# Side-chain requirements of a nanobody designed against a YdbS-like PH domain

The target, taken from a YdbS-like PH domain-containing protein of Bacteroidota, has the sequence: MKKYTASRLSEGNRIFPCEILMDDLAVTLKLPGFLNGKETTIPMNRISSVDIETPLVGYSTIIIETTGEGAIIAHGFTKAEVSEMKTTLLSKILKS

The starting binder is a nanobody of 121 residues: QVQLQESGGGLVQAGGSLRLSCAASGRITDNNAVGWYRQAPGKERELVATIYSDDLIRYADSVRGRFTIARDNAKNTVYLQMNSLNPEDTAVYYCNALIRRRGTNIYDSYWGQGTQVTVSS

Here is the predicted structure of the unmutated complex.
Amino acid sequence: MKKYTASRLSEGNRIFPCEILMDDLAVTLKLPGFLNGKETTIPMNRISSVDIETPLVGYSTIIIETTGEGAIIAHGFTKAEVSEMKTTLLSKILKS
Amino acid sequence: QVQLQESGGGLVQAGGSLRLSCAASGRITDNNAVGWYRQAPGKERELVATIYSDDLIRYADSVRGRFTIARDNAKNTVYLQMNSLNPEDTAVYYCNALIRRRGTNIYDSYWGQGTQVTVSS
């Protein structure tokens, strides 16, 4: 299980930063909330692509597309974090 | 809404066998995955076995050849047959169901409460 927490300094993450969790079965985006958070889960066998956006200045984004409707788009990570996430996801997808 | 209930845990001597059940209330749809996880004291939770709705099955290396996952769709239940148990298999075992949300490839995740398995030497 790997866990990544977005920076509180990034847009939309000030109070409750989003989290990305990964295991061999699935990737999950957790959007914590005051009373109820939201989770978005995509099994490894439903991921069609993994992309990252790494601007010269500021936080990076990971983009996880499905084979149908639905995606995980999560902002607020370092370049190193999104690069590691992409590498890990691609490895788990190949093993799925 | 889906609720999961594990059963079949208990105390067993090394070399023994146990069969865990994960019964679901409500329908598990055709686009799903059910996994058995375990968590030993002081360790991270780990995936042990997975069965997909198309009957593809995956095992962790530590249990391959000893554990068997199976599904009974009529009973809405997934089983984990655990053979040749050793003390290192001692853990709380959890089932997890990923169930496809209608109209998307986004899945909802449901967890059971867990069942204790204790293997004595």
């Amino acid at each position: 299980m790997k866990k990544y927490t977005a920076s509180r300094l990034s847009e939309g993450n000030r109070i409750f930063p989003c989290e990305i969790l990964m295991d061999d079965l699935a990737v999950t985006l957790k959007l914590p909330g005051f009373l109820n958070g939201k989770e978005t889960t995509i099994p490894m066998n439903r991921i069609s692509s993994v992309d990252i956006e790494t601007p010269l200045v500021g936080y990076s984004t990971i983009i996880i597309e499905t084979t149908g409707e639905g995606a995980i788009i999560a902002h607020g990570f370092t370049k190193a974090e999104v690069s590691e996430m992409k590498t890990t996801l691609l490895s788990k997808i190949l093993k799925s | 809404q889906v609720q999961l209930q594990e059963s079949g845990g208990g105390l067993v001597q090394a070399g023994g066998s146990l069969r865990l059940s994960c019964a679901a209330s409500g329908r598990i749809t055709d686009n799903n995955a059910v996994g058995w996880y375990r968590q030993a004291p002081g360790k991270e939770r780990e995936l042990v076995a997975t069965i997909y709705s198309d009957d593809l099955i995956r095992y962790a290396d530590s249990v391959r050849g000893r554990f068997t996952i199976a599904r009974d769709n009529a009973k809405n239940t997934v089983y984990l047959q655990m053979n040749s148990l050793n003390p290192e298999d001692t853990a709380v075992y959890y089932c997890n169901a990923l169930i496809r949300r209608r109209g998307t490839n986004i899945y909802d995740s449901y967890w059971g409460q867990g069942t204790q398995v204790t293997v004595s030497s």

Numbering is sequential along each chain and follows no antibody scheme. The site on the target comprises the strand E39–P43, the adjoining helical residues N45 and R46, and the segments D23–A26 and T66–A71, together with M1, K95 and S96 at the chain ends. The binder's CDR3 lies against the strand and the loop around E69, while its framework residues Y37 and L47 and its CDR2 residue Y52 cover target D23–L25. All structures and outcomes described here come from computation, and none has been measured experimentally.

## 1. N31Y

In comparison to the incumbent, initially the starting design, the candidate carrying N31Y shows a large loss of predicted affinity. N31, in CDR1, only grazes target R46. Tyrosine may be too bulky here, but the candidate cannot be placed reliably on the target, so the cause remains open.

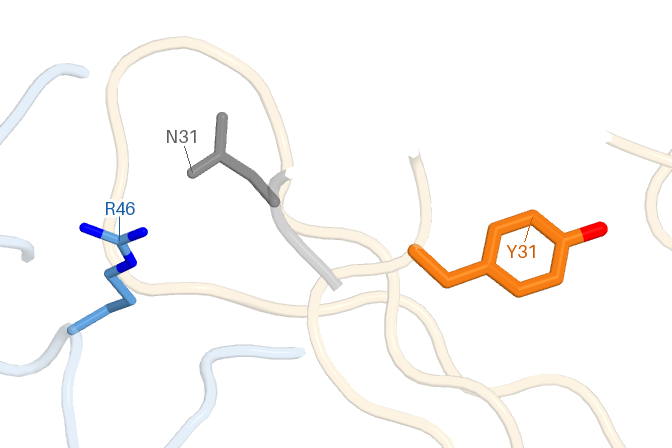
N31Y overlaid on the incumbent's pose near target R46, with the old side chain gray, the new one orange and target residues blue. In every panel, a dashed line is a polar contact in that particular model; some don't hold up in repeat predictions, and the text doesn't count them.

## 2. R58Y

Once R58Y is made, the binder is predicted to grip the target far more loosely than the incumbent does. R58, in CDR2, hydrogen-bonds to the backbone of target K95. No dependable complex emerges with tyrosine, which plausibly cannot reproduce arginine's flexible reach.

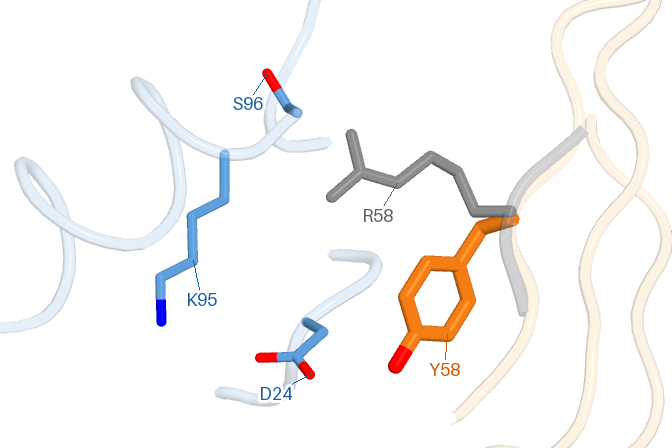
R58Y overlaid on the incumbent's pose, with target D24, K95 and S96.

## 3. R58M and Y107S

Were the binder to take on R58M and Y107S, the expected result would be a severe loss of binding. Y107, in CDR3, pairs its backbone with target T41, rests against T41, P43 and R46, and hydrogen-bonds to R46. Serine lacks the ring, and methionine cannot replace R58's bond to target K95. The candidate's placement is uncertain, and neither substitution can be blamed alone.

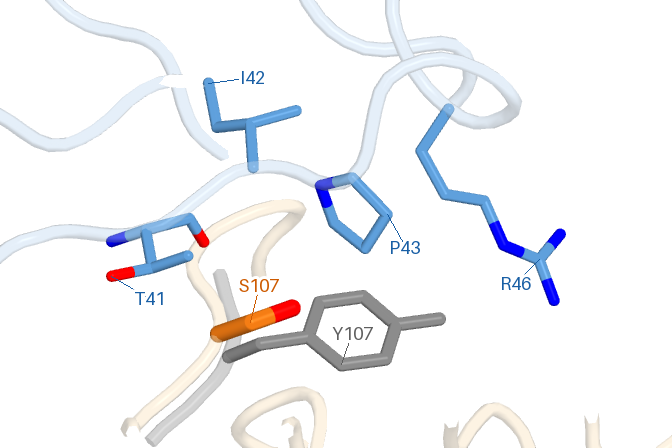
Y107S overlaid on the incumbent's pose, with target T41, P43 and R46.

## 4. R101Y and Y107W

Together, R101Y and Y107W are expected to lower affinity sharply. R101, in CDR3, only brushes target E39. Tryptophan keeps position 107 aromatic, but its larger ring may fit poorly against target T41, P43 and R46. No trustworthy binding geometry is found, and the two effects cannot be separated.

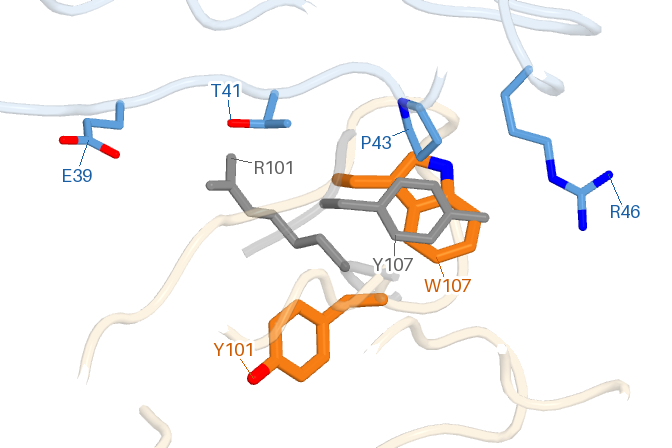
R101Y and Y107W, with target E39, T41, P43 and R46.

## 5. Y107P

Y107P seems to hurt modelled binding badly, leaving no well-defined complex. Proline has no backbone amide hydrogen and suits strand pairing poorly, so it probably disturbs the backbone bond to target T41 as well as removing the aromatic ring.

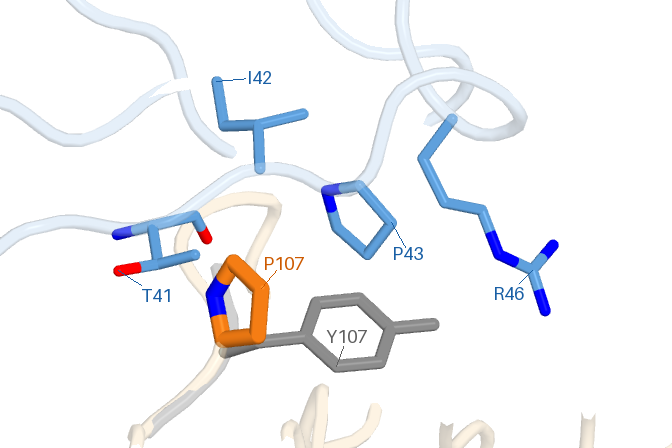
Y107P overlaid on the incumbent's pose, with target T41, P43 and R46.

## 6. Y107D

With Y107D in place, predicted binding is far weaker than for the incumbent. Aspartate could in principle pair with target R46, yet the candidate finds no convincing position. A complementary charge apparently cannot replace a ring lying across target T41 and P43.

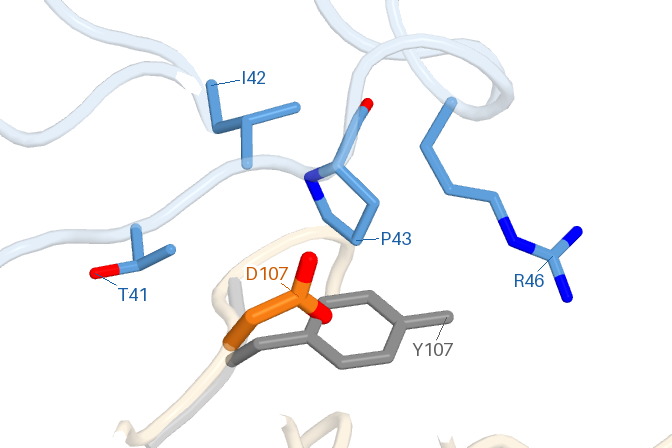
Y107D overlaid on the incumbent's pose, with target T41, P43 and R46.

## 7. I106R

Compared with the incumbent, the binder carrying I106R shows a steep loss of computed affinity. I106, in CDR3, nestles against target T40, I42 and G70. Arginine's contacts cannot be assigned reliably, but a long, charged side chain is probably ill suited to this compact site.

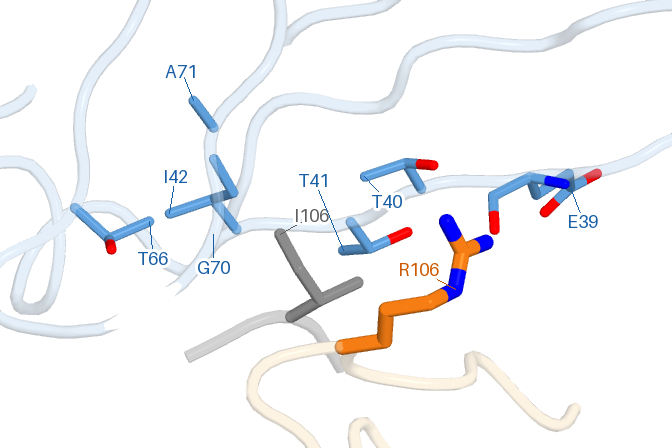
I106R overlaid on the incumbent's pose, with target residues including T40, I42 and G70.

## 8. N105D

Once N105D is made, the binder is predicted to grip the target more tightly, and this candidate becomes the incumbent. N105, in CDR3, lies against target R46 and T66, hydrogen-bonds to T67 and pairs its backbone with E69. Aspartate keeps these contacts, adding a salt bridge to R46 and a hydrogen bond to the G68 backbone. Gaining charge without changing shape likely explains the benefit, although binder R100 now sits near the similarly positive target R46.

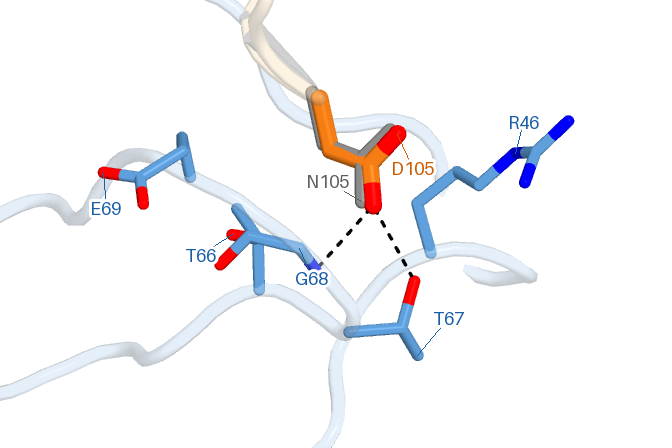
N105D, with target R46 and T66–E69.

## 9. I106T

Were the binder to take on I106T, the expected result would be improved binding, so the substitution is carried forward. Threonine stays against target T40 and G70 but gives up I42. It keeps isoleucine's branching in a smaller side chain, which may let the loop settle differently.

Binder R101 now touches and hydrogen-bonds to target T40, and binder R58 shifts its bond from the backbone of target K95 to that of S96. Target R46 loses both its unfavorable proximity to binder R100 and its hydrogen bond with binder Y107.

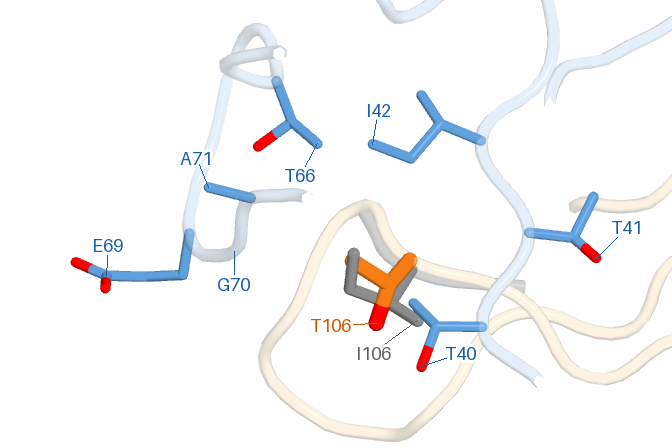
I106T, with target residues including T40, I42 and G70.

## 10. A33I and I57T

Together, A33I and I57T are expected to raise affinity, and both enter the incumbent. In CDR1, A33 scarcely reaches target L25, whereas isoleucine presses against L25 and P43. Position 57, in CDR2, makes no lasting target contact before or after. Better hydrophobic filling at 33 is the natural inference, although neither substitution is tested alone.

Binder Y52 also gains contact with target N45, and R58 recovers its bond to target K95. Conversely, binder L98 loses contact with target P43, and R100 again approaches target R46.

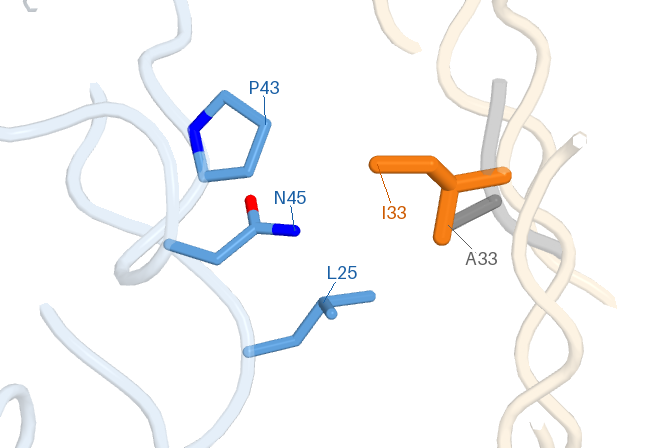
A33I, with target L25, P43 and N45.

## 11. T106R

T106R seems to hurt modelled binding greatly. Like threonine, arginine lies against target T40 and G70, but binder R101 loses its hydrogen bond to T40, while D105 gains one to target T66. This exchange hardly explains so large a loss, though the outcome agrees with I106R.

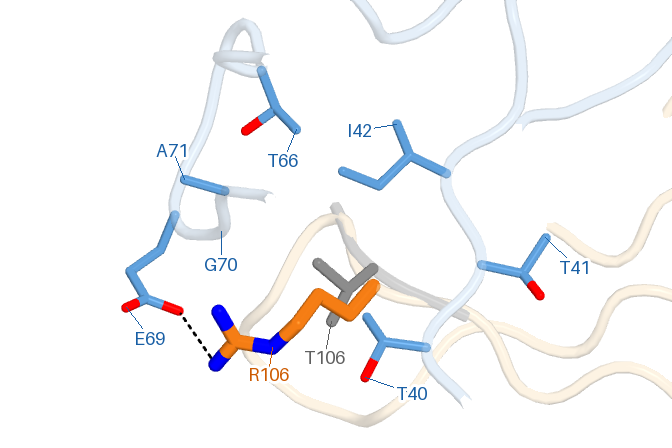
T106R, with target residues including T40, T66 and G70.

## 12. R58Y

With R58Y in place, predicted binding is weaker than for the present incumbent. Arginine hydrogen-bonds to the backbones of target K95 and S96 and leans on S96, whereas tyrosine holds no steady contact. Binder Y52 also parts from target N45. The result again suggests that arginine tethers the target's C-terminus.

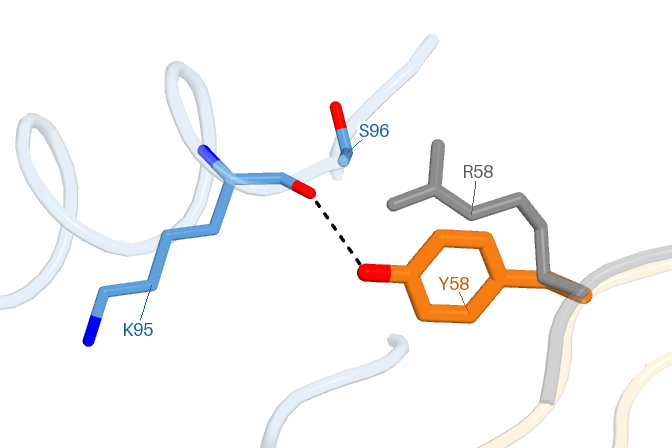
R58Y, with target K95 and S96.

## 13. Y107S

Relative to the incumbent, the binder carrying Y107S alone shows a large loss of predicted affinity. Serine preserves the backbone pairing with target T41 and hydrogen-bonds to R46, but the ring's packing against T41 and P43 disappears, as does binder R101's bond to target T40. New contacts from binder N31 and R100 to target R46, and from L98 to target P43, do not compensate. The ring therefore appears more valuable than a hydrogen bond to R46.

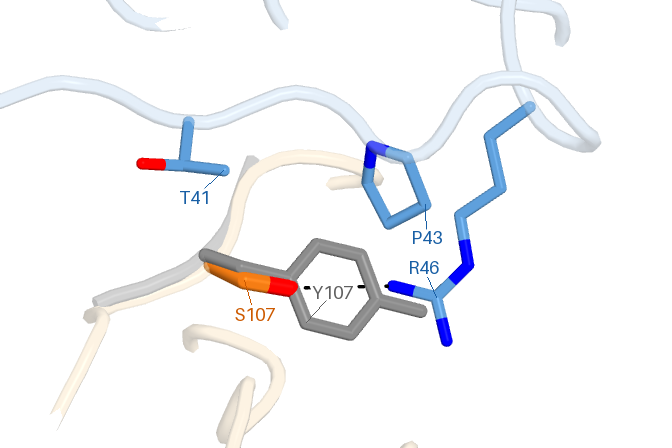
Y107S, with target T41, P43 and R46.

## 14. Y107T and D108H

Once Y107T and D108H are made, the binder is predicted to hold the target far more loosely, with no reliable arrangement of the complex. D108, in CDR3, only skims target E39. Losing the ring over target T41 and P43 could suffice, judging by Y107S, but histidine may contribute.

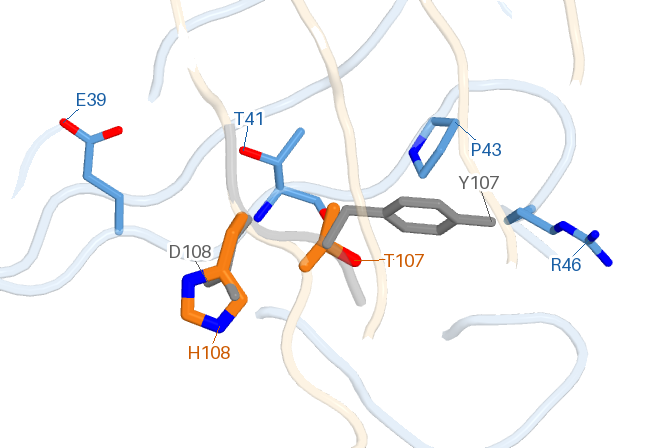
Y107T and D108H overlaid on the incumbent's pose, with target E39, T41, P43 and R46.

## 15. T106N

Were the binder to adopt T106N, the expected result would be a loss of binding. Asparagine still touches target T40 and adds a hydrogen bond to the A71 backbone, but leaves G70. The bonds from binder D105 to target T67 and from binder R58 to target K95 also lapse, apparently outweighing the gain.

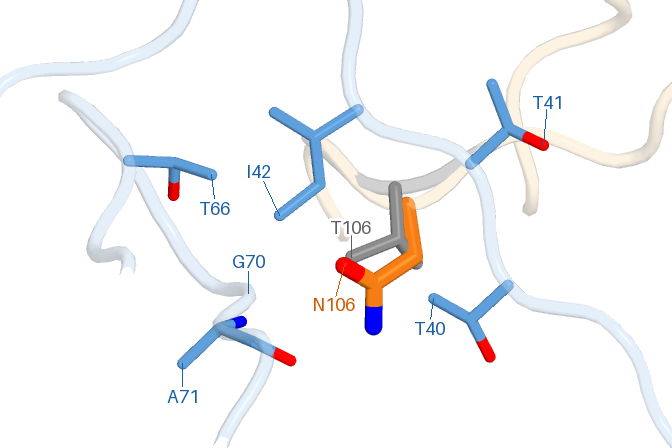
T106N, with target residues including T40, G70 and A71.

## 16. N96S and L98D

N96S and L98D, both in CDR3, are expected to lower affinity greatly. Serine loses N96's marginal contact with target L25, and aspartate barely reaches target L25 and T41, against which L98 sits snugly. A charge beside this hydrophobic patch is the likelier cause, though it is not isolated.

The surrounding contacts also change. Binder L47 leaves target D24 and L25, Y52 leaves target N45, and R101 nears the like-charged target K38. Binder Y37 and T50 gain contact with target M1 and L25, respectively.

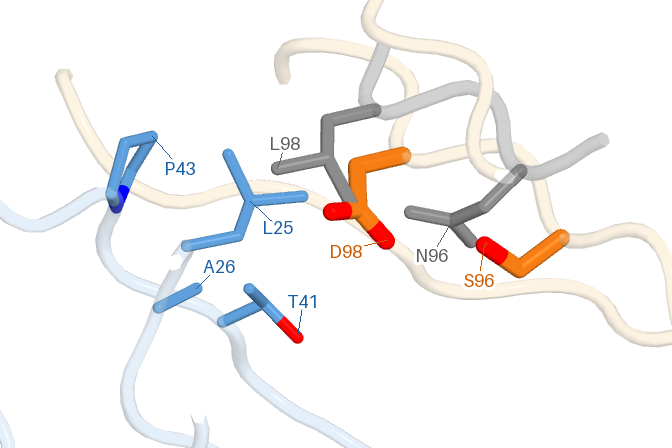
N96S and L98D, with target L25, A26, T41 and P43.

## 17. T106S

T106S seems to hurt modelled binding, and the incumbent stands. Serine keeps the hydroxyl but lacks threonine's methyl group, and close contact with target T40 and G70 fades to a light touch. That methyl group probably supplies useful packing.

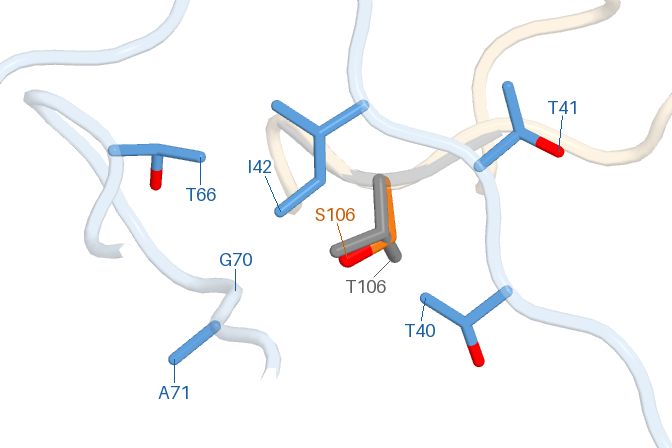
T106S, with target residues including T40, G70 and A71.

## The final design and the target's preferences

The best design overall carries A33I, I57T, N105D and I106T, and is predicted to bind far better than the starting nanobody.

Its sequence is: QVQLQESGGGLVQAGGSLRLSCAASGRITDNNIVGWYRQAPGKERELVATIYSDDLTRYADSVRGRFTIARDNAKNTVYLQMNSLNPEDTAVYYCNALIRRRGTDTYDSYWGQGTQVTVSS

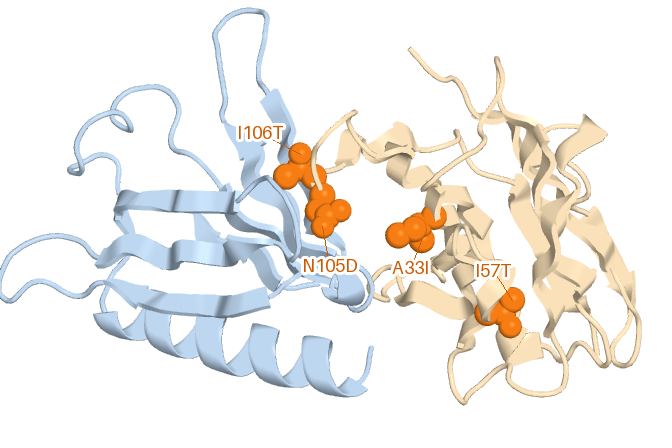
The final complex, with the target pale blue, the binder pale orange and the side chains that differ from the start as orange spheres.

The predictions favor an interface built around binder positions 105–107. At 105 they prefer aspartate, which sits beside target R46 and hydrogen-bonds into the T67–E69 loop. At 106 they prefer small, branched threonine against target T40 and G70, ahead of isoleucine, asparagine and serine. At 107 they favor tyrosine, with its backbone paired to target T41 and its ring over T41 and P43.

Beyond this segment, the favored design surrounds target L25 with the largely nonpolar side chains of I33, L47, Y52 and L98, although their individual contributions are untested. Binder Y37 hydrogen-bonds to target D23, and arginines at 58 and 101 reach the target's C-terminus and T40, respectively.

The predictions argue against tyrosine at 31 or 58, arginine at 106, serine, proline or aspartate at 107 and, less certainly, a negative charge at 98. At 106 and 107, they also disfavor giving up close packing on target G70, T41 or P43 in exchange for a new hydrogen bond.